Side-chain replacements in an antibody Fv modelled against a fungal NAD(P)-binding domain

The target is an NAD(P)-binding domain-containing protein from leotiomyceta, possibly a single domain of it: MLVLVTGVTGNLGLHLIESLSSRGHKVRGLGRSPDKLTEEQRSKLESFVEIQNYWDVDALDRACNGVDAVICAYAGTPVMHLDAQLLLLRTAERAGISRFLAASWNCDWRQL

The starting Fv, numbered sequentially along each chain, is: VH: QVQLQQSGAELVKPGASVKLSCKASGYISTNNVANWVRQRPEQGLEWIGWIIPSRDFTQYNEKFKGKATLTTDTSSSTAYMQLSRLTSEDSAVYFCARVTPSEYETYWGQGTLVTVSA VL: DIVMTQSPATLSVTPGDRVSLSCRASQSIDDDLHWYQQKSHESPRLLIKYASQRLSGIPSRFSGSGSGSDFTLSINSVEPEDVGVYYCQNTYSVPPTFGAGTKLELK

Predicted starting complex, target first:
């Protein structure tokens, strides 16, 4: 499957790259800076979509294109998480993506 | 060339409501973000809120919750702002501004003067 | 809310002067800072996006620099048409906030 991981440069995102890749999934990353990833981590991505602000729905459309599932792993304040998650969810719905997971808010995300 | 045409000046009494409009002519991305900004003399620019029509997503500055209501009509490329229970403190020029997110291109309307006078 | 502090409030210049306008954020906002120009009786006009990226059609005498909390708009050689008020705006968080503006005027 091609899986979109948002917040891909954060702690949870980095673990998701390893976990999904080791299970044979292709991973597309969405984040502010690809430079935060090592060359090894970048090599495990199908592609990286840069996004300056959570409200950049053009970037979200590009990120969701051709994707089978979305895992939302944004980091930040609770208010920013909710708004960012909602915009991502609505973009995924417009793209016809039925598999959407908010990776974790208050759970041990390392168990993913 | 994109132009934003805002509705005409409003002179109203305290307690009234008004509905301002902002119509885009020419092509603008369906993913545009419609912002509303208030400018009072000597107090500068204040962001009121935004609506992202393609996502039916609206956010407000907490200061304007209950005062402003943002809607759109995508078929006419028009954004609306309703201002409720007006007081003299609401007298200002109200701008709409549309932003294309990826290119960060901005288009501003000419502003609408709202005067609230007893 | 993030407070944007602009200085000076007014800047009196002679054409040809090199000027710098300051904008300081109350916290780090990375490069989510934009500069607008507003001439008398006009709507604001975006000059610089993301701290340093000049928009198409903006004269090259305008440049932006800075990141984090301290930002500068520079005009290398002021022209009479540059008279107006300059605002910085953060878009790092909601609400996006503007500075109080710097009025650029001719001596």
């Amino acid at each position: 499957m091609l899986v979109l991981v948002t917040g891909v440069t954060g702690n949870l995102g980095l673990h998701l790259i390893e976990s999904l890749s080791s299970r044979g999934h292709k991973v597309r990353g969405l984040g502010r800076s690809p430079d935060k990833l090592t060359e090894e981590q970048r090599s495990k991505l199908e592609s990286f979509v840069e996004i300056q602000n959570y409200w950049d729905v053009d970037a979200l459309d590009r990120a969701c294109n051709g994707v089978d599932a979305v895992i939302c792993a944004y980091a930040g304040t609770p208010v920013m998480h909710l708004d960012a998650q909602l915009l991502l969810l609505r973009t995924a719905e417009r793209a016809g993506i039925s598999r959407f997971l908010a990776a974790s808010w208050n759970c041990d995300w390392r168990q993913l | 060339q994109v132009q934003l045409q805002q509705s005409g000046a409003e002179l109203v009494k305290p307690g009234a409501s008004v509905k301002l409009s902002c119509k885009a002519s020419g092509y603008i991305s369906t993913n545009n973000v419609a912002n509303w900004v208030r400018q009072r003399p000597e107090q500068g620019l204040e962001w009121i809120g935004w609506i992202i029509p393609s996502r039916d997503f609206t956010q407000y500055n907490e200061k304007f919750k209950g005062k402003a209501t943002l809607t759109t009509d995508t078929s006419s490329s028009t954004a609306y702002m309703q201002l409720s229970r007006l007081t003299s403190e609401d007298s200002a020029v109200y701008f709409c501004a549309r932003v294309t997110p990826s290119e960060y291109e901005t288009y501003w309307g000419q502003g609408t003067l709202v005067t609230v006078s007893a | 809310d993030i407070v944007m502090t602009q200085s000076p409030a007014t800047l009196s210049v002679t054409p040809g002067d090199r000027v710098s306008l300051s904008c300081r954020a109350s916290q780090s906002i990375d490069d989510d800072l934009h500069w607008y120009q507003q001439k008398s009786h006009e709507s604001p006009r975006l000059l610089i996006k993301y701290a340093s990226q000049r928009l198409s059609g903006i004269p090259s005498r305008f440049s932006g620099s800075g990141s984090g909390s301290d930002f500068t708009l520079s005009i290398n050689s002021v022209e009479p048409e540059d008279v107006g008020v300059y605002y910085c705006q953060n878009t790092y968080s909601v609400p996006p906030t503007f500075g109080a503006g710097t009025k650029l005027e001719l001596k």

All structures are predicted, and every judgement of binding is computed from their interfaces rather than measured.

The first trial combines heavy-chain R55S/V99Y with light-chain D30N, and the predicted verdict is a large loss. In the starting design, which is the initial baseline, heavy-chain Arg55 lies against the target's Val57, Leu87, Arg90, Thr91 and Arg94, forming a salt bridge with Asp61 and a hydrogen bond to Thr91. Serine lacks both the reach and the charge. Tyr99 adds bulk near target Trp55, and Asn30 cannot keep the salt bridge to target Arg32. The variant has no reliable placement, so these explanations are inferences.

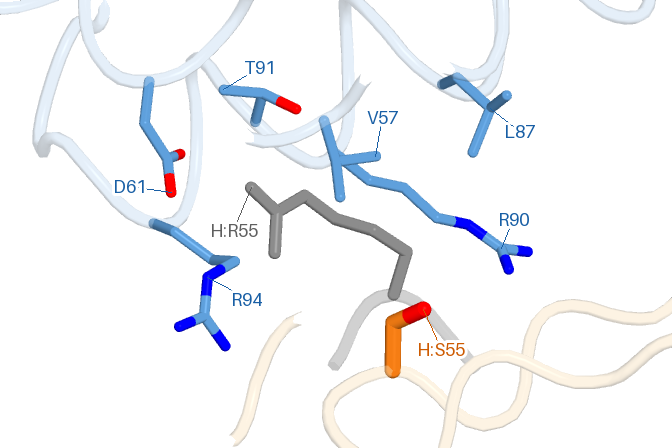
Heavy-chain R55S overlaid on the baseline pose near target Asp61 and Thr91, with the old side chain gray, the new one orange and target residues blue. Only one of the repeated predictions is pictured each time, with dashes for its possible hydrogen bonds; some don't hold up in repeat predictions, and the text doesn't count them.

With heavy-chain E103R and light-chain D31A/V94I/P96F, predicted binding improves. Position 103 makes no stable contact before or after, and Ala31 gives up a salt bridge to target Arg32. Ile94 still brushes target Tyr54 and now Asp83, while Phe96 lightly meets Tyr54 and Trp55, which proline did not reach. Heavy-chain Trp50 gains contact with Tyr54 as Gln59 loses its hydrogen bond there, and light-chain Tyr92 meets target Met80. Better cover of the target's aromatic pair may explain the gain, though no replacement is isolated. This variant becomes the baseline.

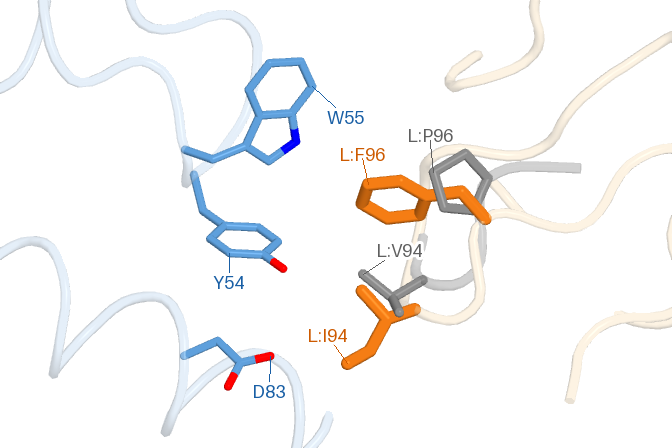
Light-chain V94I/P96F beside target Tyr54, Trp55 and Asp83.

Heavy-chain R55Q/F57G with light-chain Y50D/Y92H is computed to bind much more weakly. No dependable pose emerges. Glutamine cannot form the salt bridge to target Asp61, and glycine removes the ring that rested on target Asp83, Leu86 and Leu87. The replaced tyrosines had engaged target Gln52, Asn53 and Met80, so both chains probably lose support.

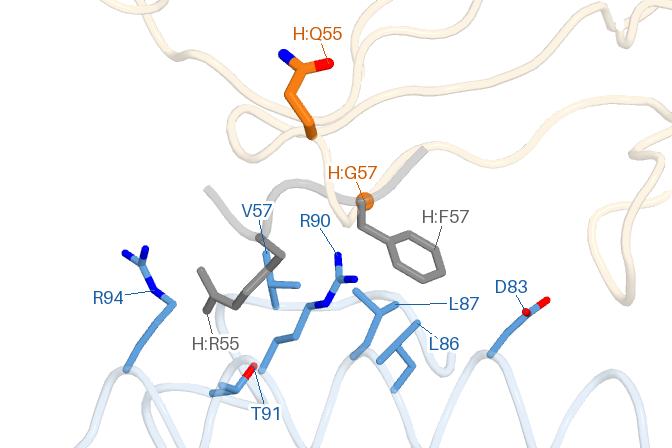
Heavy-chain R55Q/F57G overlaid on the baseline pose near target Leu86, Leu87 and Arg90.

The modelled interaction suffers greatly with heavy-chain D56G/T100V and light-chain A31N/S52N. The variant cannot be placed with confidence. Of the original residues, only heavy-chain Asp56 made a stable contact, a backbone hydrogen bond to target Arg90. Glycine might loosen this CDR-H2 segment, but the contacts alone do not explain the result.

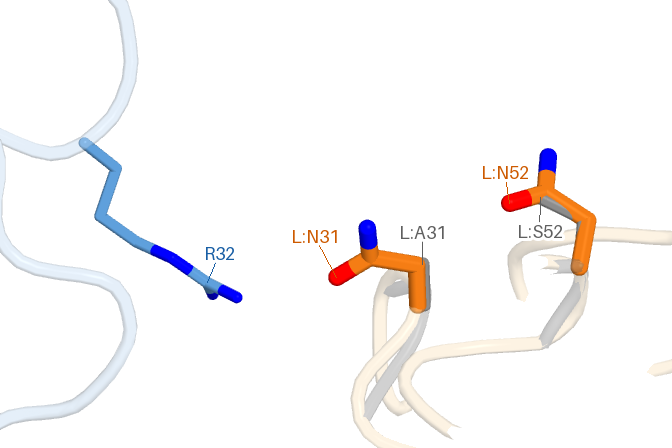
Light-chain A31N/S52N overlaid on the baseline pose, with target Arg32.

For heavy-chain R55I/F57W/S102T, the predicted verdict is a large loss. The pose shifts, and Ile55 retains only a contact with target Arg94, having no polar group for Asp61 or Thr91. The larger ring at 57 keeps target Leu87 but leaves Asp83 and Leu86. Thr102 preserves serine's hydrogen bond to target Asp56 but not that to Asp58, and heavy-chain Asp56 releases target Arg90. Hydrophobic bulk seems a poor substitute for the original fit.

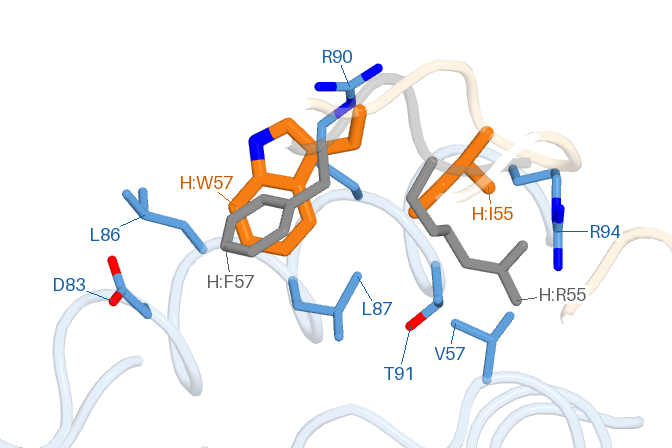
Heavy-chain R55I/F57W with target Leu87, Arg90 and Arg94.

Predicted binding is severely impaired by heavy-chain S54R/Y104D with light-chain Y92E. Arg54 keeps the backbone hydrogen bond to target Arg94 but brings another positive charge close to it. Asp104 loses tyrosine's contact with target Trp55, and Glu92 exchanges packing against target Met80 for a backbone hydrogen bond to Trp55. Repulsion and lost aromatic contact plausibly outweigh a few new light-chain contacts.

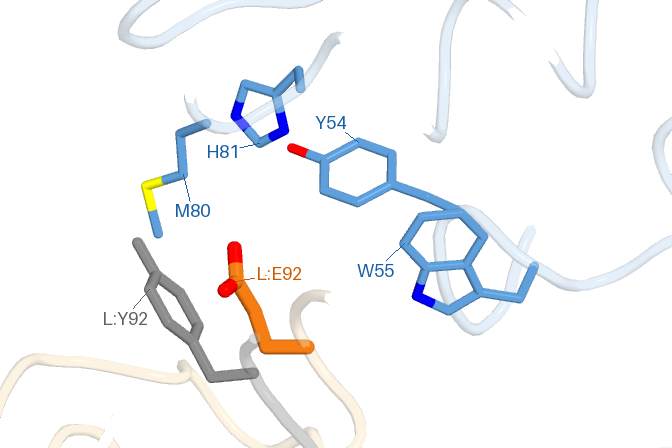
Light-chain Y92E with target Tyr54, Trp55, Met80 and His81.

Heavy-chain S54G/R55M/D56N is computed to bind far more weakly. Its position on the target is unresolved. In the baseline, the backbone of this stretch hydrogen-bonds to target Arg90 and Arg94. Methionine approximates arginine's long aliphatic stem but lacks its charged tip, so length alone is probably insufficient, although the flanking replacements may also contribute.

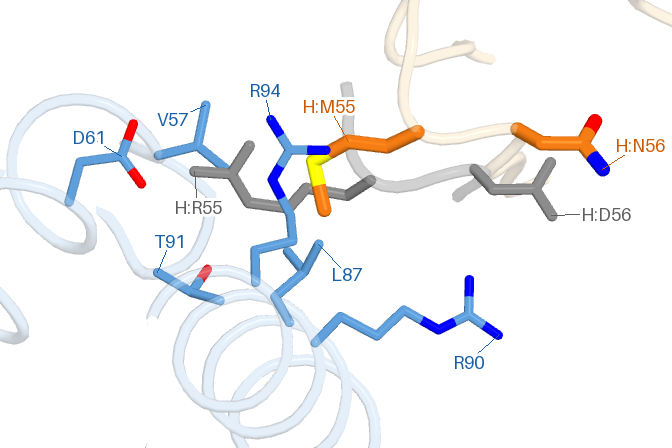
Heavy-chain R55M/D56N overlaid on the baseline pose near target Asp61, Arg90 and Arg94.

The predicted interaction suffers badly with heavy-chain N31F/D56L/S102V. No convincing complex is obtained. Asn31 in CDR-H1 had donated hydrogen bonds to target Asp58 and Asp61, and Ser102 in CDR-H3 to target Asp56 and Asp58. Nonpolar side chains would leave these carboxylates without those partners, while Leu56 removes a negative charge near target Arg90.

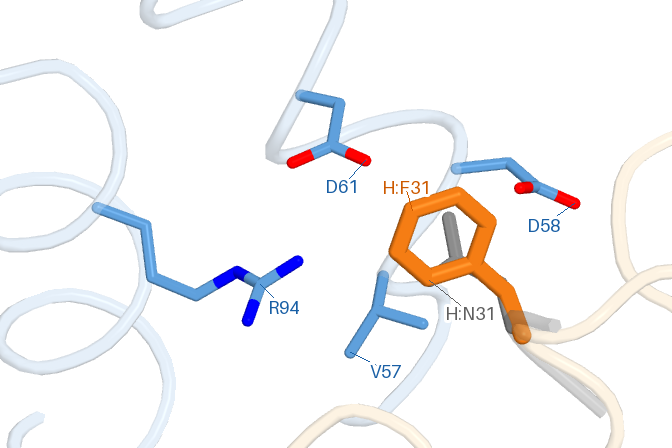
Heavy-chain N31F overlaid on the baseline pose near target Val57, Asp58 and Asp61.

The computed verdict on heavy-chain S54F/R55T/S102N with light-chain D32E is a large loss. The Fv adopts a different pose, with Phe54 against target Glu93, Thr55 against Ser98 and Asn102 against Ser104. Light-chain Glu32 hydrogen-bonds to target Asn106, replacing aspartate's salt bridge to Arg32. These contacts describe another arrangement altogether, suggesting that the original site no longer holds the antibody.

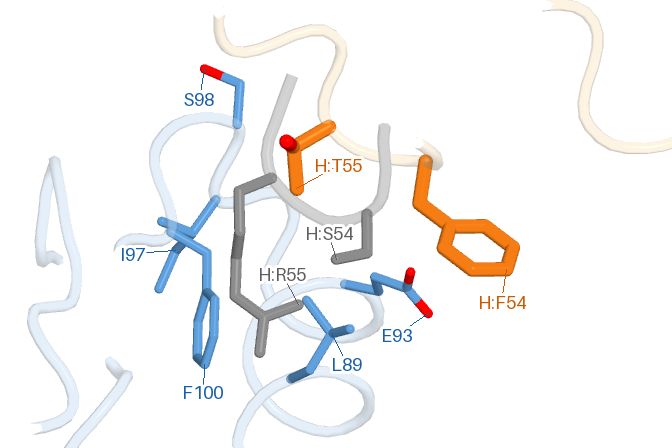
Heavy-chain S54F/R55T near target Glu93 and Ser98, with the earlier binder overlaid on the new pose.

In the heavy-chain R55F/P101V/S102G variant, predicted binding is greatly impaired. The model settles on no trustworthy pose. Phenylalanine offers none of arginine's side-chain polar bonds. Pro101 had rested against target Trp55 and Asp56, and replacing it while removing the neighbouring hydroxyl probably leaves CDR-H3 more flexible and less well attached.

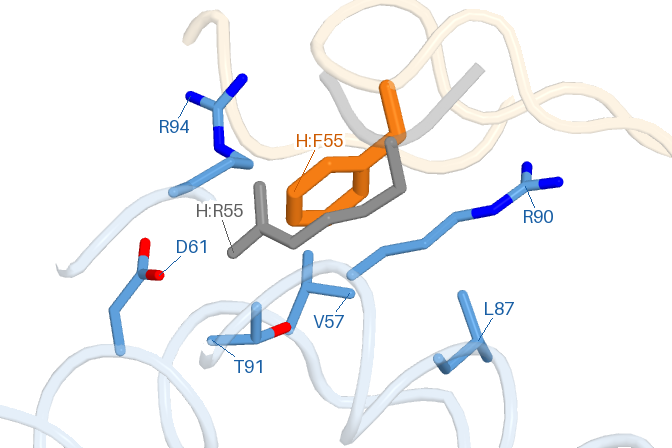
Heavy-chain R55F overlaid on the baseline pose near target Asp61, Leu87 and Thr91.

Weaker binding is computed for heavy-chain V33I/S102M with light-chain D30Q. Ile33 only grazes target Trp55, where valine fitted closely, and heavy-chain Pro101 loses that contact too. Met102 skims target Asp56, Asp58 and Arg62 without serine's hydrogen bonds, and Gln30 reduces the salt bridge with target Arg32 to a hydrogen bond. New light-chain contacts with target Trp55 and Met80 apparently do not compensate.

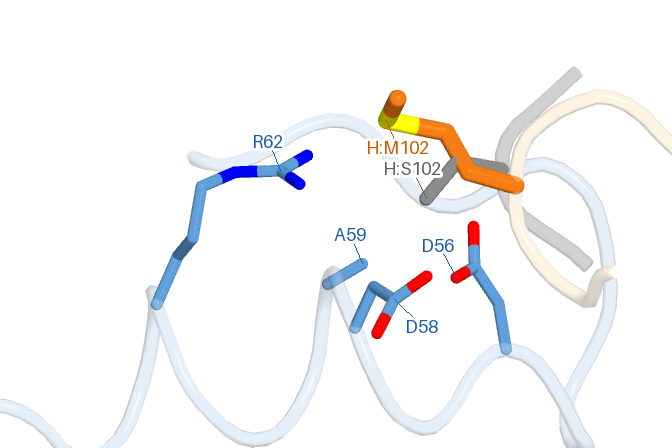
Heavy-chain S102M with target Asp56, Asp58, Ala59 and Arg62.

The modelled interaction suffers with heavy-chain V33F/R55Y/R103P. Tyr55 keeps much of arginine's packing and hydrogen-bonds to target Asp61 and Thr91, but the salt bridge and the backbone bonds to Arg90 disappear. Phe33 reaches target Val57 as well as Trp55, while heavy-chain Pro101 loses Trp55. Position 103 still has no stable contact. Tyrosine's partial mimicry may explain why this decline is milder than in the earlier trials replacing Arg55.

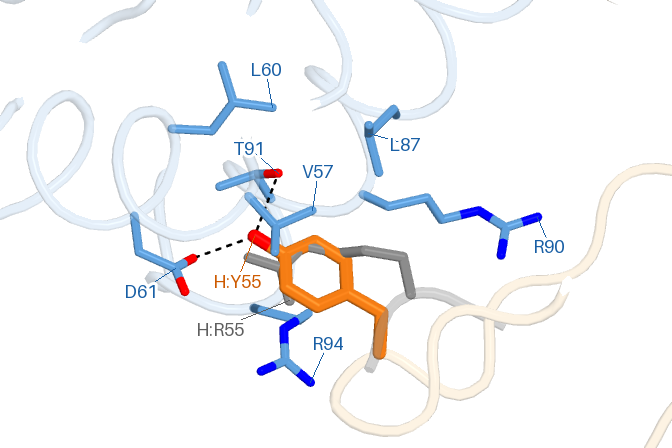
Heavy-chain R55Y with target Val57, Asp61, Leu87 and Thr91.

Heavy-chain S54T/R55I/F57L receives a predicted verdict of a large loss. Its binding geometry is uncertain. Isoleucine again cannot supply the polar bonds to target Asp61 and Thr91, leucine offers less surface than phenylalanine to target Leu86 and Leu87, and threonine adds a branch beside target Arg94. Their separate effects cannot be distinguished.

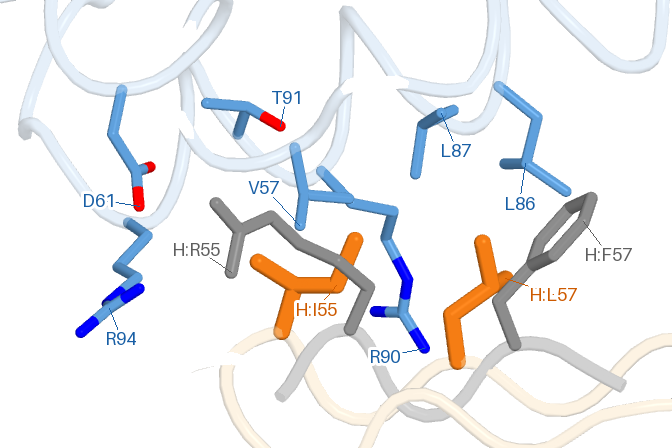
Heavy-chain R55I/F57L overlaid on the baseline pose near target Asp61, Leu86 and Leu87.

Predicted binding is improved in the light-chain D30Y/A31N/Y92V variant. Tyr30 gives up the salt bridge to target Arg32 and lies against Arg110, a common pairing of aromatic ring and arginine. Asn31 hydrogen-bonds to Arg32, where alanine made no stable contact. Val92 leaves target Met80 and lightly touches Tyr54 and Arg110, and heavy-chain Ser102 gains a hydrogen bond to target Arg62. CDR-L1 may profit from engaging both Arg32 and Arg110, although Asn31 also appeared in an unfavourable combination. All three replacements enter the baseline.

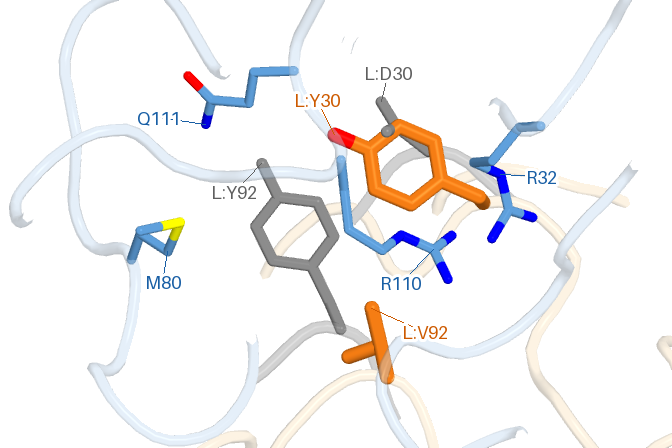
Light-chain D30Y/Y92V with target Arg32, Met80, Arg110 and Gln111.

Much weaker binding is computed for heavy-chain I52L/P101V/S102H. Leu52 keeps target Val57 but loses Leu87, and Val101 loses target Asp58 while gaining a backbone hydrogen bond to Asn53. His102 merely brushes target Gln52, abandoning serine's bonds to Asp56 and Arg62, perhaps because its ring is too large. Heavy-chain Arg55 also loses hydrogen bonds to target Val57 and Arg90.

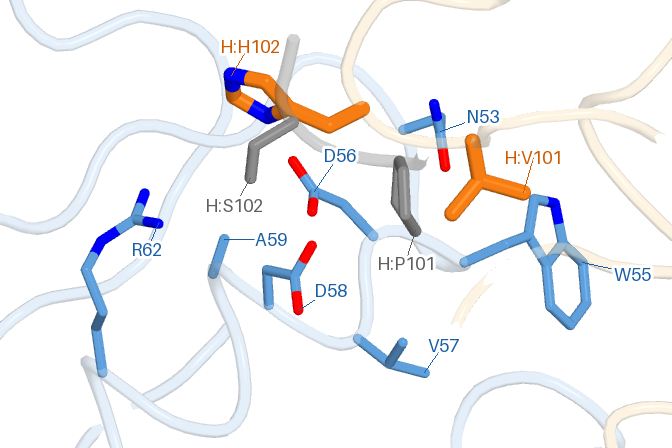
Heavy-chain P101V/S102H with target Asn53, Trp55, Asp56 and Arg62.

The predicted interaction suffers severely with heavy-chain D56G/T100V/S102G and light-chain Y30G. No reliable pose is found. Glycine removes the hydroxyl that bonded to target Asp56 and Arg62 and the ring that met target Arg110, and may loosen three loops at once. Thr100 had no stable contact, so valine's part is unclear.

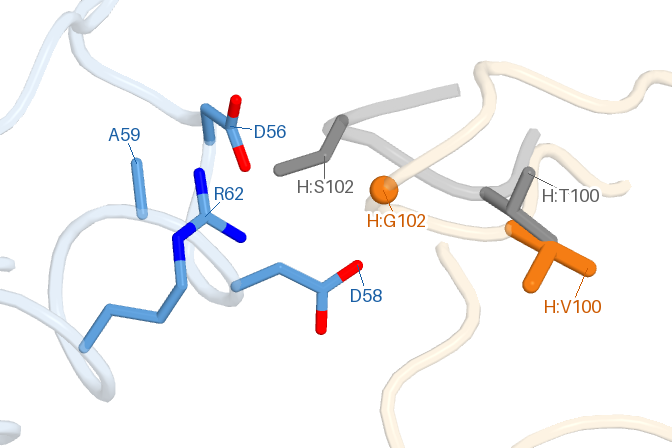
Heavy-chain T100V/S102G overlaid on the baseline pose near target Asp56, Asp58 and Arg62.

The best design overall carries heavy-chain E103R and light-chain D30Y/D31N/Y92V/V94I/P96F. It is predicted to bind far better than the starting Fv, with moderate confidence in the modelled interface.

Its sequence is: VH: QVQLQQSGAELVKPGASVKLSCKASGYISTNNVANWVRQRPEQGLEWIGWIIPSRDFTQYNEKFKGKATLTTDTSSSTAYMQLSRLTSEDSAVYFCARVTPSRYETYWGQGTLVTVSA VL: DIVMTQSPATLSVTPGDRVSLSCRASQSIYNDLHWYQQKSHESPRLLIKYASQRLSGIPSRFSGSGSGSDFTLSINSVEPEDVGVYYCQNTVSIPFTFGAGTKLELK

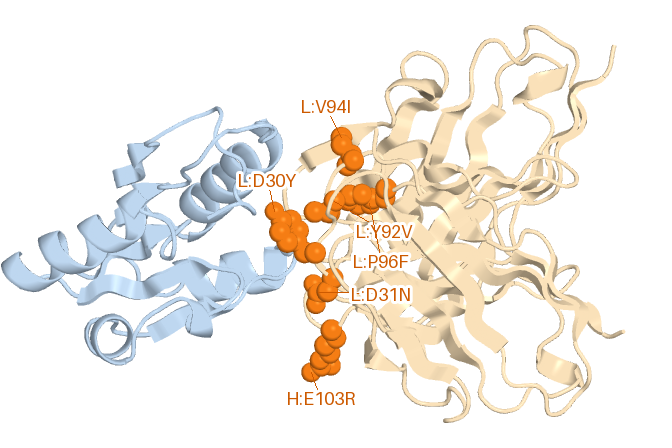
The final complex, with the target pale blue, the Fv pale orange and side chains that differ from the start as orange spheres.

Because replacements always came in groups, the preferences at each position are inferences. The predictions favour a heavy chain that keeps Arg55, long and positive, reaching across target Val57 and Leu87 to Asp61 and Thr91. Beside it, they favour Ile52 and Phe57 against the target's leucines, and Ser54 and Asp56, whose backbones bond to target Arg94 and Arg90. The target's acidic Asp56, Asp58 and Asp61 suit small hydrogen-bond donors, namely heavy-chain Asn31 and Ser102. Target Trp55 suits close hydrophobic and aromatic cover from heavy-chain Val33, Trp50, Pro101 and Tyr104 and light-chain Phe96.

On the light chain, where most of the retained changes lie, the predictions favour an aromatic residue at 30, a polar one at 31 and an aspartate at 32 facing target Arg32 and Arg110, with Tyr50 kept against Gln52 and Asn53. They disfavour uncharged substitutes for heavy-chain Arg55, bulky or nonpolar residues in place of heavy-chain Ser102, further positive charge beside target Arg94, and glycine at contact positions.